Side-chain substitutions in a minibinder for carboxy-S-adenosyl-L-methionine synthase

The target was carboxy-S-adenosyl-L-methionine synthase from Campylobacter fetus subsp. fetus.

Target sequence: MRDEVFKRPIKKQFEFDESVVSVFDDMVSRSVPYYCDVQALISLILSKNLSPNAKVFDLGCSTATTLLEIFKLRSDLSLNGVDSSEAMIKTARNRSLAYLANLNLYVSDILDFDFSGSDAVILNYTLQFIRPIKREEFIKKIYSNLKSGGIFIFSEKLVYEDKKLTLDMIEIYENYKHSQGYSKFEIAQKRQALENILIPYSENENKELCLNAGFKSVETIFKWANFATFIAFK

Starting binder sequence: MTQEERLEFARRELEAAGREAGSAEEQANDFLDRVPENPLDLLIDLEERSDDQNEREWIKFLMYWHVFAR

Co-folded model of the target and the binder:
């Protein structure tokens, strides 16, 4: 019974296509606090720190928004995006063409992709969807694929050590989502009591993942409510 | 309910949501309204067991929708 259920393909009523990609882009841009500002900050930091023609990988690049922001500042860089979604990469290729950006884009699982020799790696809002037992191994892979002096930037949702503060930050974020046209108040209150504490790591846990992988330093470069962006130096 | 029974239920609901008329948002909300609270662990298990690319992309969309839209 169990194997039979999983062997059957879902009957097609739904295509993961350009319209679904557009829904996803809109959601991320409105539901992630300060999304555009953080993308600009990442781009400025990399623009200032990367050697000419340096190699950048965005793991889970979606439609390549981050890579295109970097391109606007440093068109000399080797900009590489990896995403498991064919539809995301198709849209990313169309955007790359429109910008004349010549991005290198790959449809692949980031856990299995070879990005050795990278000068910088970006991982935005992806680590939370990787099982905790695999996160340490993946961060170690990122470390090993970076060149000496390489840069790792990543963004995640957080929990806090203090449970009351964690719940307050969840409520603040749920109210933010509501103001953007997402999350109904009643659903947010119910979920606040039951969810979102179990998957995210704390700020310290995210930093420890990097330090344990061998990174020399890890800094928080942006933080708002239960969202943060980190930079780690090899 | 055992984890296997939860997976079988979620798989049936995923198929049902895929057959419904409506936007991607409506289909995603319909699925997420019907599955148990805290669906991320369940969705990760479903994605790992899937060998269909369109299905895996839809499951990934549901994970992000749950976290960032709901």
């Amino acid at each position: 019974m169990r194997d039979e259920v999983f062997k059957r393909p879902i009957k097609k009523q739904f295509e993961f296509d350009e319209s679904v990609v557009s829904v996803f882009d809109d959601m991320v841009s409105r539901s992630v606090p300060y999304y555009c500002d953080v993308q600009a900050l990442i781009s400025l930091i990399l623009s200032k720190n990367l050697s000419p023609n340096a190699k950048v990988f965005d793991l889970g690049c979606s439609t390549a928004t981050t890579l295109l922001e970097i391109f606007k500042l440093r068109s000399d860089l080797s900009l590489n995006g990896v995403d498991s979604s064919e539809a995301m990469i198709k849209t990313a290729r169309n955007r790359s063409l429109a910008y004349l950006a010549n991005l290198n884009l790959y449809v692949s699982d980031i856990l299995d992709f070879d990005f050795s020799g990278s000068d910088a790696v970006i991982l935005n809002y992806t680590l939370q969807f990787i099982r905790p037992i695999k996160r340490e191994e993946f961060i170690k892979k990122i470390y090993s694929n970076l060149k000496s002096g390489g840069i790792f930037i990543f963004s995640e949702k957080l929990v806090y050590e203090d449970k009351k503060l964690t719940l307050d930050m969840i409520e603040i974020y749920e109210n933010y989502k509501h103001s953007q046209g997402y999350s109904k108040f009643e659903i947010a209150q119910k979920r606040q009591a039951l969810e979102n504490i179990l998957i995210p790591y704390s700020e310290n846990e995210n930093k420890e993942l990097c330090l344990n992988a061998g990174f020399k330093s890890v800094e928080t470069i942006f933080k708002w409510a239960n969202f943060a962006t980190f930079i780690a130096f090899k | 309910m055992t984890q296997e029974e939860r997976l079988e239920f979620a798989r049936r609901e995923l198929e049902a949501a895929g057959r419904e008329a409506g936007s991607a948002e409506e289909q995603a909300n319909d699925f997420l309204d019907r599955v148990p609270e805290n669906p991320l662990d369940l969705l990760i298990d479903l994605e790992e067991r899937s060998d269909d690319q369109n299905e895996r992309e839809w499951i990934k969309f549901l994970m992000y929708w749950h976290v960032f839209a709901r």

Every structure and outcome here was computed, and none was measured in a laboratory.

The first variant combined R11F, P39R and R70H, and was expected to leave the complex about as strong as before. Binder His70 traded a backbone hydrogen bond to target Arg191 for contacts with Glu186 and Ile187. Binder Phe11 gave up arginine's hydrogen bonds to the target backbone, while Arg39 brought positive charge near target Lys190 and Arg191. Gains and losses may have cancelled, and the start remained the running best.

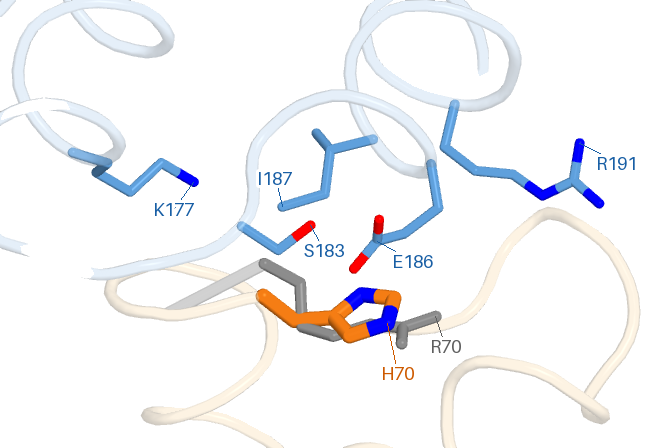
R70H is shown with the old side chain gray, the new one orange, and target residues including Glu186, Ile187 and Arg191 blue. The close-ups each come from a single predicted structure, whose polar contacts are dashed; a bond that most other predictions lack is treated as absent in the text.

The Q27R, I44M and R49Q variant was predicted to be slightly better able to bind. Binder Ile44 had rested against target Arg131 alone, whereas the longer Met44 also reached Ile130 and Leu198. That nonpolar contact may have outweighed the loosening of binder position 27 from target Phe14 and of position 49 from target Phe6. All three substitutions were carried forward.

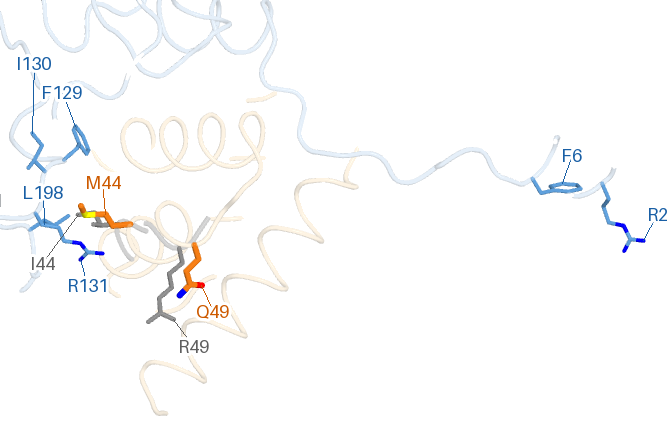
I44M and R49Q are shown with target Phe6, Ile130, Arg131 and Leu198.

Under G18D, F61V and F68V, predicted affinity fell sharply. Binder Val61 no longer reached target Val23 and Phe24, Val68 lost target Met27, Phe129 and Phe227 among others, and the binder shifted position. Valine was probably too small to replace the rings, although no single substitution could be blamed. The variant was discarded.

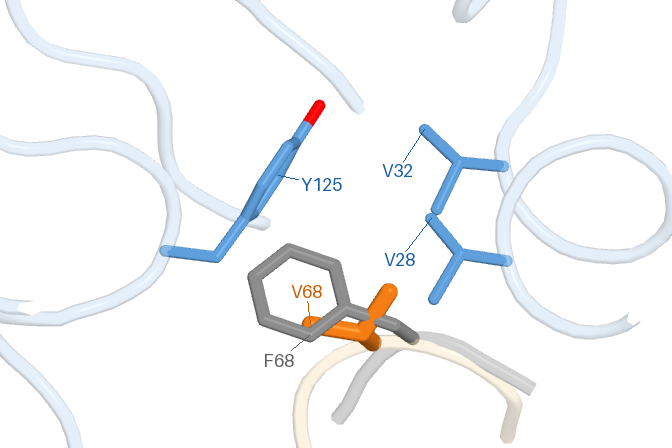
F68V is shown with target Val28, Val32 and Tyr125, with the old binder overlaid on the new pose.

In the predictions, G18F with E48D appeared to boost binding. Binder Gly18 had only grazed a target loop, and Phe18 supplied a ring to lie against that loop's Phe14. Binder Asp48 kept the salt bridge to target Arg131, to which the binder's Met44 added a backbone hydrogen bond. The aromatic contact was a plausible contributor, and this variant became the running best.

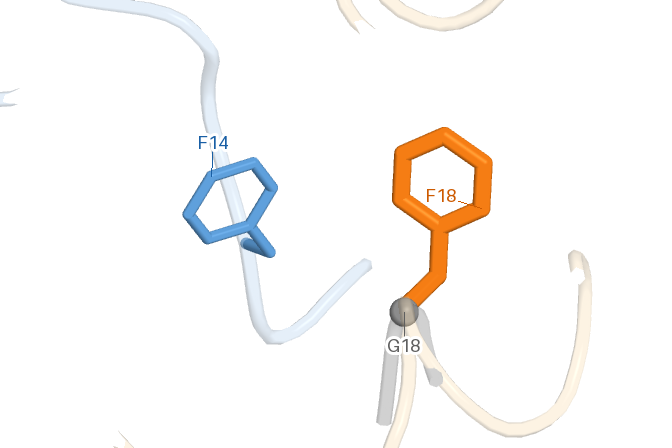
G18F is shown with target Phe14.

With E57Y and F68T, the modelled interaction was strongly disfavoured. Binder Glu57 had hydrogen-bonded to target Ser85 and the Glu86 backbone, and Phe68 had sat among target Met27, Val32, Tyr125, Phe129 and Phe227. The variant could not be placed reliably on the target, so the loss of these anchors was only an inference. Neither substitution was kept.

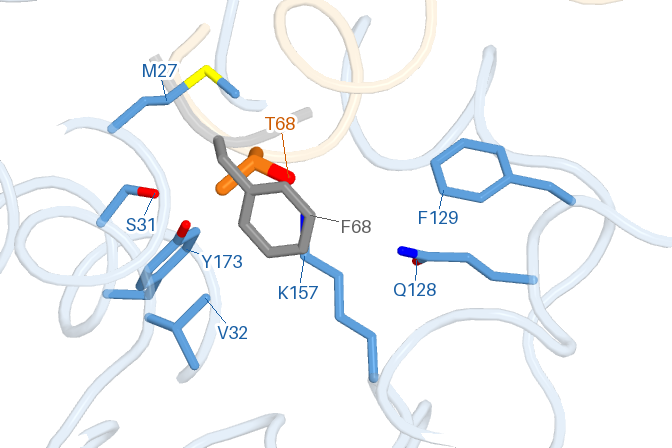
F68T is shown with target Met27, Ser31, Val32 and Phe129.

N38V with F68L was expected to weaken the complex. Binder Val38 could not make asparagine's hydrogen bond to target Asn196. Binder Leu68 retained target Val32 and Tyr125 but lost Met27, Phe129 and Phe227, and the pose moved. Hydrophobic character alone seemed unable to replace a broad ring, and the running best stood.

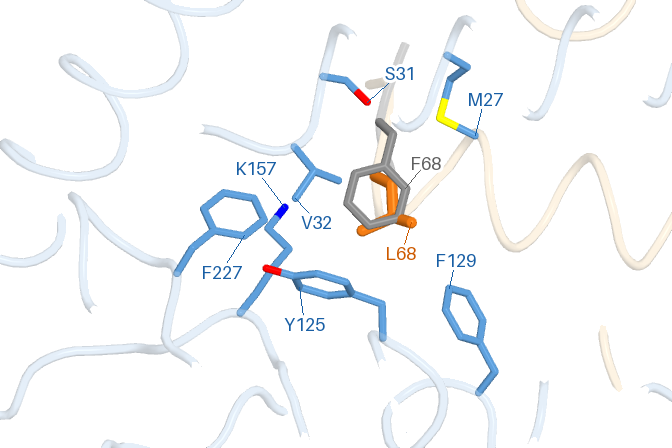
F68L is shown with target Met27, Val32, Tyr125, Phe129 and Phe227.

The Q53R and N54E variant was predicted to be about as able to bind as the running best. Binder Arg53 kept the hydrogen bond to the target Ser84 backbone and added a salt bridge with Glu86. Binder Glu54 still bonded to the backbone of target Phe16, but no longer to that of Phe14. The exchange may have been even, and it was not adopted.

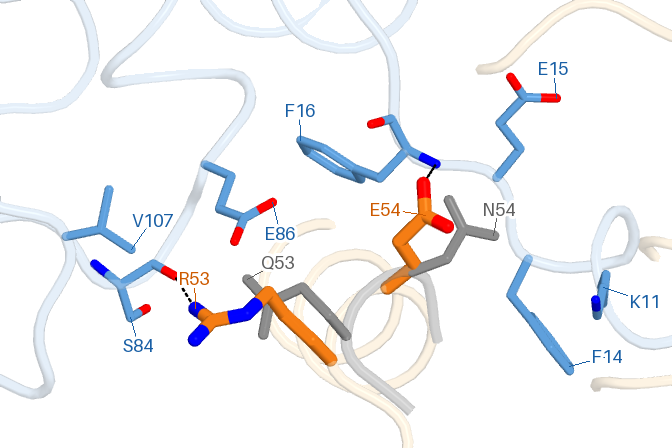
Q53R and N54E are shown with target Phe14, Phe16, Ser84 and Glu86.

Under E20H and D45W, computed affinity went down. Binder position 20 stayed at the fringe of the interface. Binder Asp45, however, had formed a salt bridge with target Arg131, which the uncharged Trp45 merely brushed. Losing that charge pair was the likelier cause, and both substitutions were dropped.

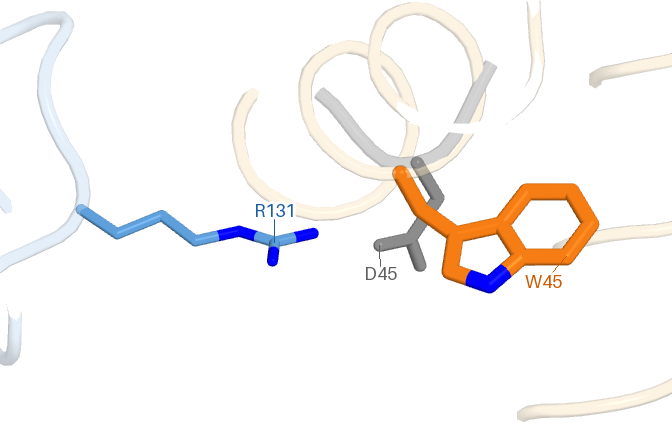
D45W is shown with target Arg131.

Together, L40Y, M44L, D52E and F61W appeared to compromise predicted binding. Binder Trp61 kept phenylalanine's partners and added target Phe14, and Tyr40 gained a hydrogen bond to the target Gln128 backbone. Yet binder Leu44 lost target Phe129 and Leu198, Glu52 made little contact, and the binder's Gln53 and Asn54 each lost a hydrogen bond. The larger rings may have unsettled their neighbours. The running best was retained.

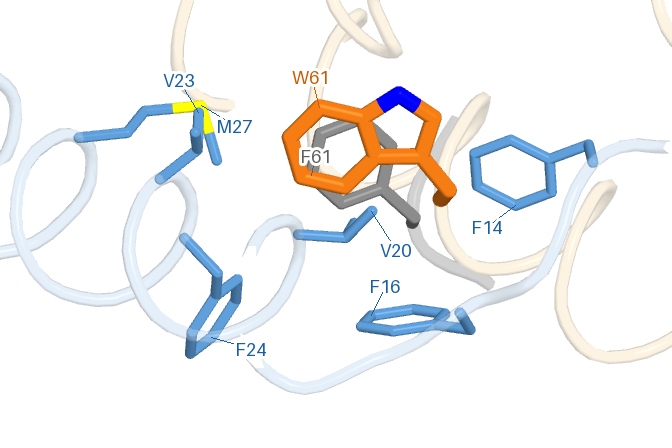
F61W is shown with target Phe14, Phe16, Val20, Val23 and Phe24.

With M44I, Y64W and A69S, the modelled interaction was disfavoured. Binder Trp64 touched more of the target but lacked tyrosine's hydrogen bond to the target Tyr125 backbone. Binder Ile44 lost target Phe129, and the more polar Ser69 lost target Met27. Wider contact at one position apparently did not offset poorer fit elsewhere, and the variant was set aside.

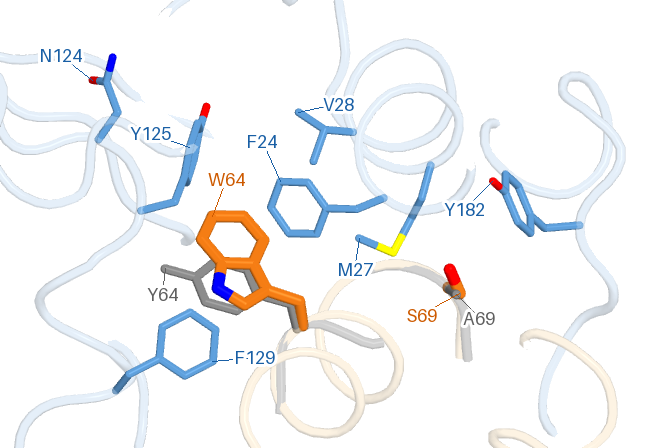
Y64W and A69S are shown with target Phe24, Met27, Tyr125, Phe129 and Tyr182.

R27M, N54R, Y64F and V67Y were expected to leave the strength of the complex essentially unchanged. Binder Met27 still met target Phe14, and Arg54 still bonded to the target Phe16 backbone. Binder Phe64 lost its hydrogen bond but stayed against target Phe24 and Phe129, while Tyr67 gained a bond to target Gln128. The hydroxyl at position 64 thus seemed either dispensable or compensated for. The running best did not change.

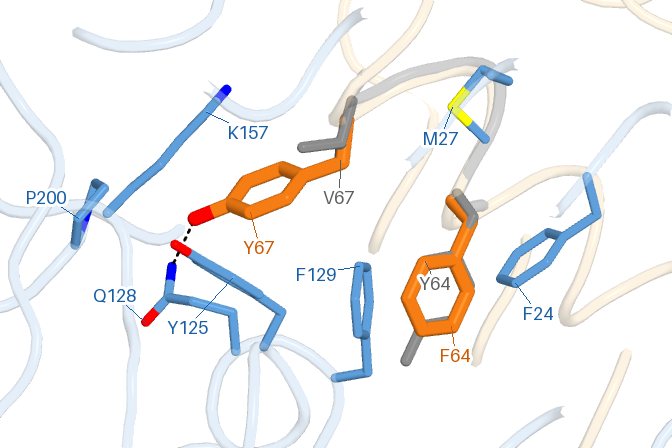
V67Y and Y64F are shown with target Phe24, Gln128, Phe129 and Lys157.

The L7A, F9Y, P36T and D48E variant was predicted to be better able to bind. Binder positions 7, 9 and 36 had no consistent target contact before or after, and the restored Glu48 paired with target Arg131 as aspartate had. Binder Leu40 regained target Phe129, while Met44 lost its backbone hydrogen bond. These contacts did not explain the gain. The variant became the running best.

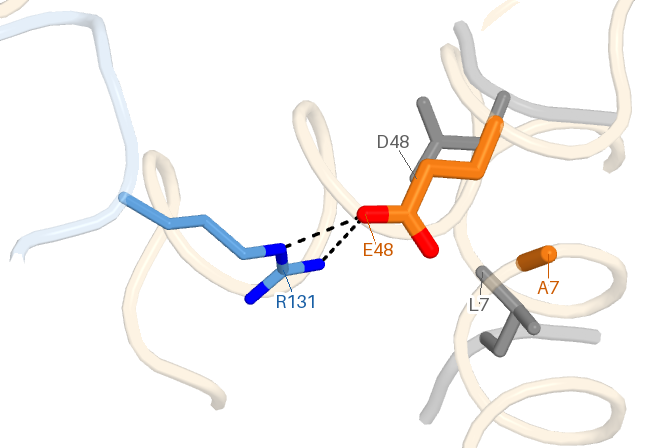
D48E and L7A are shown with target Arg131.

Under E15W, E48L, W58M and Y64M, predicted affinity dropped steeply. Binder Trp15 picked up target Pro9 and Ile10, but Leu48 forfeited the salt bridge to target Arg131. Binder Met58 lost target Phe16 and Val20, and neither methionine kept its predecessor's hydrogen bond to the target backbone. Flexible chains were probably poor stand-ins for rigid rings, though the lost charge could also have mattered. Nothing was carried forward.

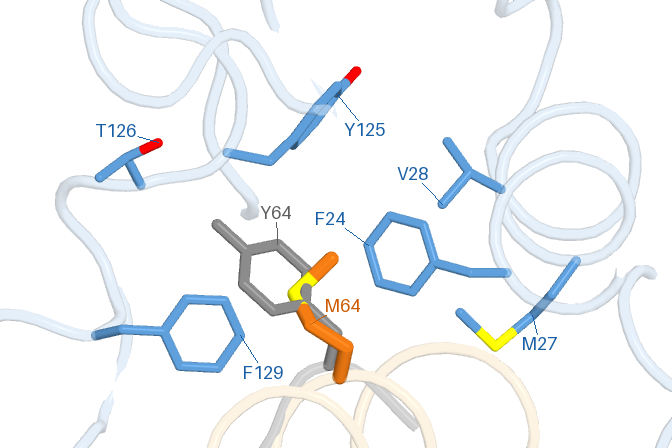
Y64M is shown with target Phe24, Tyr125 and Phe129.

N54F with Y64V appeared to compromise modelled binding severely. Binder Phe54 lay against target Gln13 and lost the hydrogen bond to Phe16 that asparagine, glutamate and arginine had all made. Binder Val64 still touched target Phe24 and Phe129 but not Tyr125, and the binder settled differently. Either loss could have contributed, and the pair was rejected.

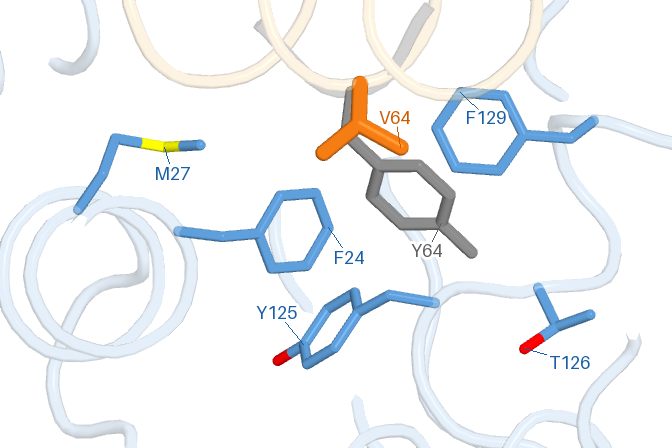
Y64V is shown with target Phe24, Tyr125 and Phe129.

With G22K and Q53E, the computed interaction was disfavoured. Binder Lys22 found no lasting partner, and Glu53 lost glutamine's hydrogen bond to the target Ser84 backbone and its contact with Glu86. Repulsion from target Glu86 would fit the earlier tolerance of arginine at this position. The running best stayed in place.

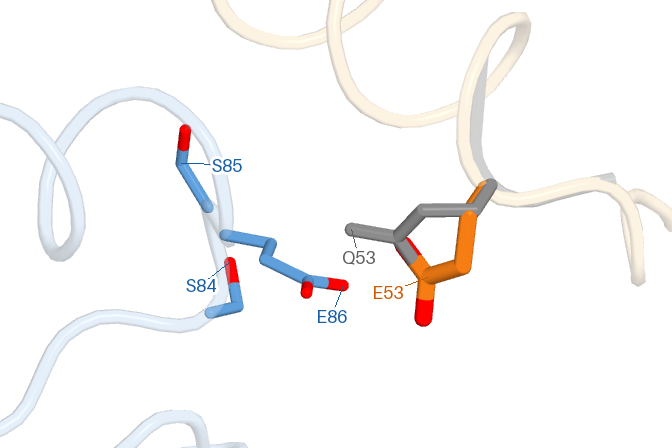
Q53E is shown with target Ser84, Ser85 and Glu86.

N54L, W58G and W65D were expected to weaken the complex greatly. Binder Asn54 had bonded to the target backbone, Trp58 had covered target Phe14, Phe16 and Val20, and Trp65 had lain against target Val23, Met27 and Tyr182. No dependable bound structure emerged. Removing both rings and putting a charge beside a nonpolar surface was a plausible cause, and the variant was discarded.

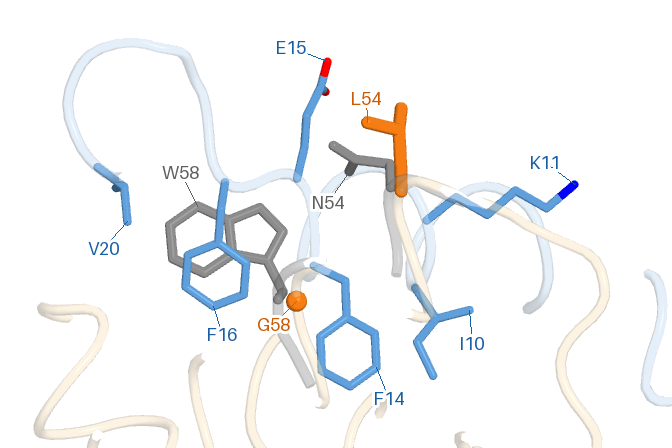
W58G and N54L are shown with target Phe14, Glu15, Phe16 and Val20.

The overall best design came from the twelfth variant and differed from the start by L7A, F9Y, G18F, Q27R, P36T, I44M and R49Q. It was predicted to bind far better than the start, with a confidently modelled interface.

Final binder sequence: MTQEERAEYARRELEAAFREAGSAEERANDFLDRVTENPLDLLMDLEEQSDDQNEREWIKFLMYWHVFAR

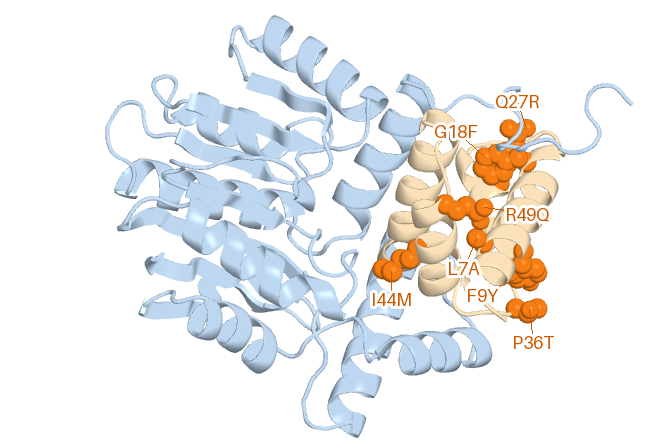
The whole final complex is shown with the target pale blue, the binder pale orange, and side chains that differ from the start as orange spheres.

The predictions favoured an aromatic face on the binder's fourth helix, with Trp58, Phe61, Tyr64, Trp65 and Phe68 covering target Phe14, Phe16, Val20, Val23, Phe24, Met27, Tyr125 and Phe129. Phenylalanine was tolerated at binder position 64. Around this core, they favoured binder Phe18 against target Phe14, Met44 against target Phe129 and Arg131, and acidic side chains at binder positions 45 and 48 to pair with that arginine. Binder position 53 suited glutamine or arginine, position 54 a polar side chain, and position 57 its hydrogen-bonding glutamate.

The predictions argued against replacing the binder's core rings with nonaromatic side chains, enlarging positions 61 or 64 to tryptophan, making positions 45, 48 or 54 nonpolar, or placing an acid at position 53. Because every variant combined substitutions, each of these preferences remained an inference.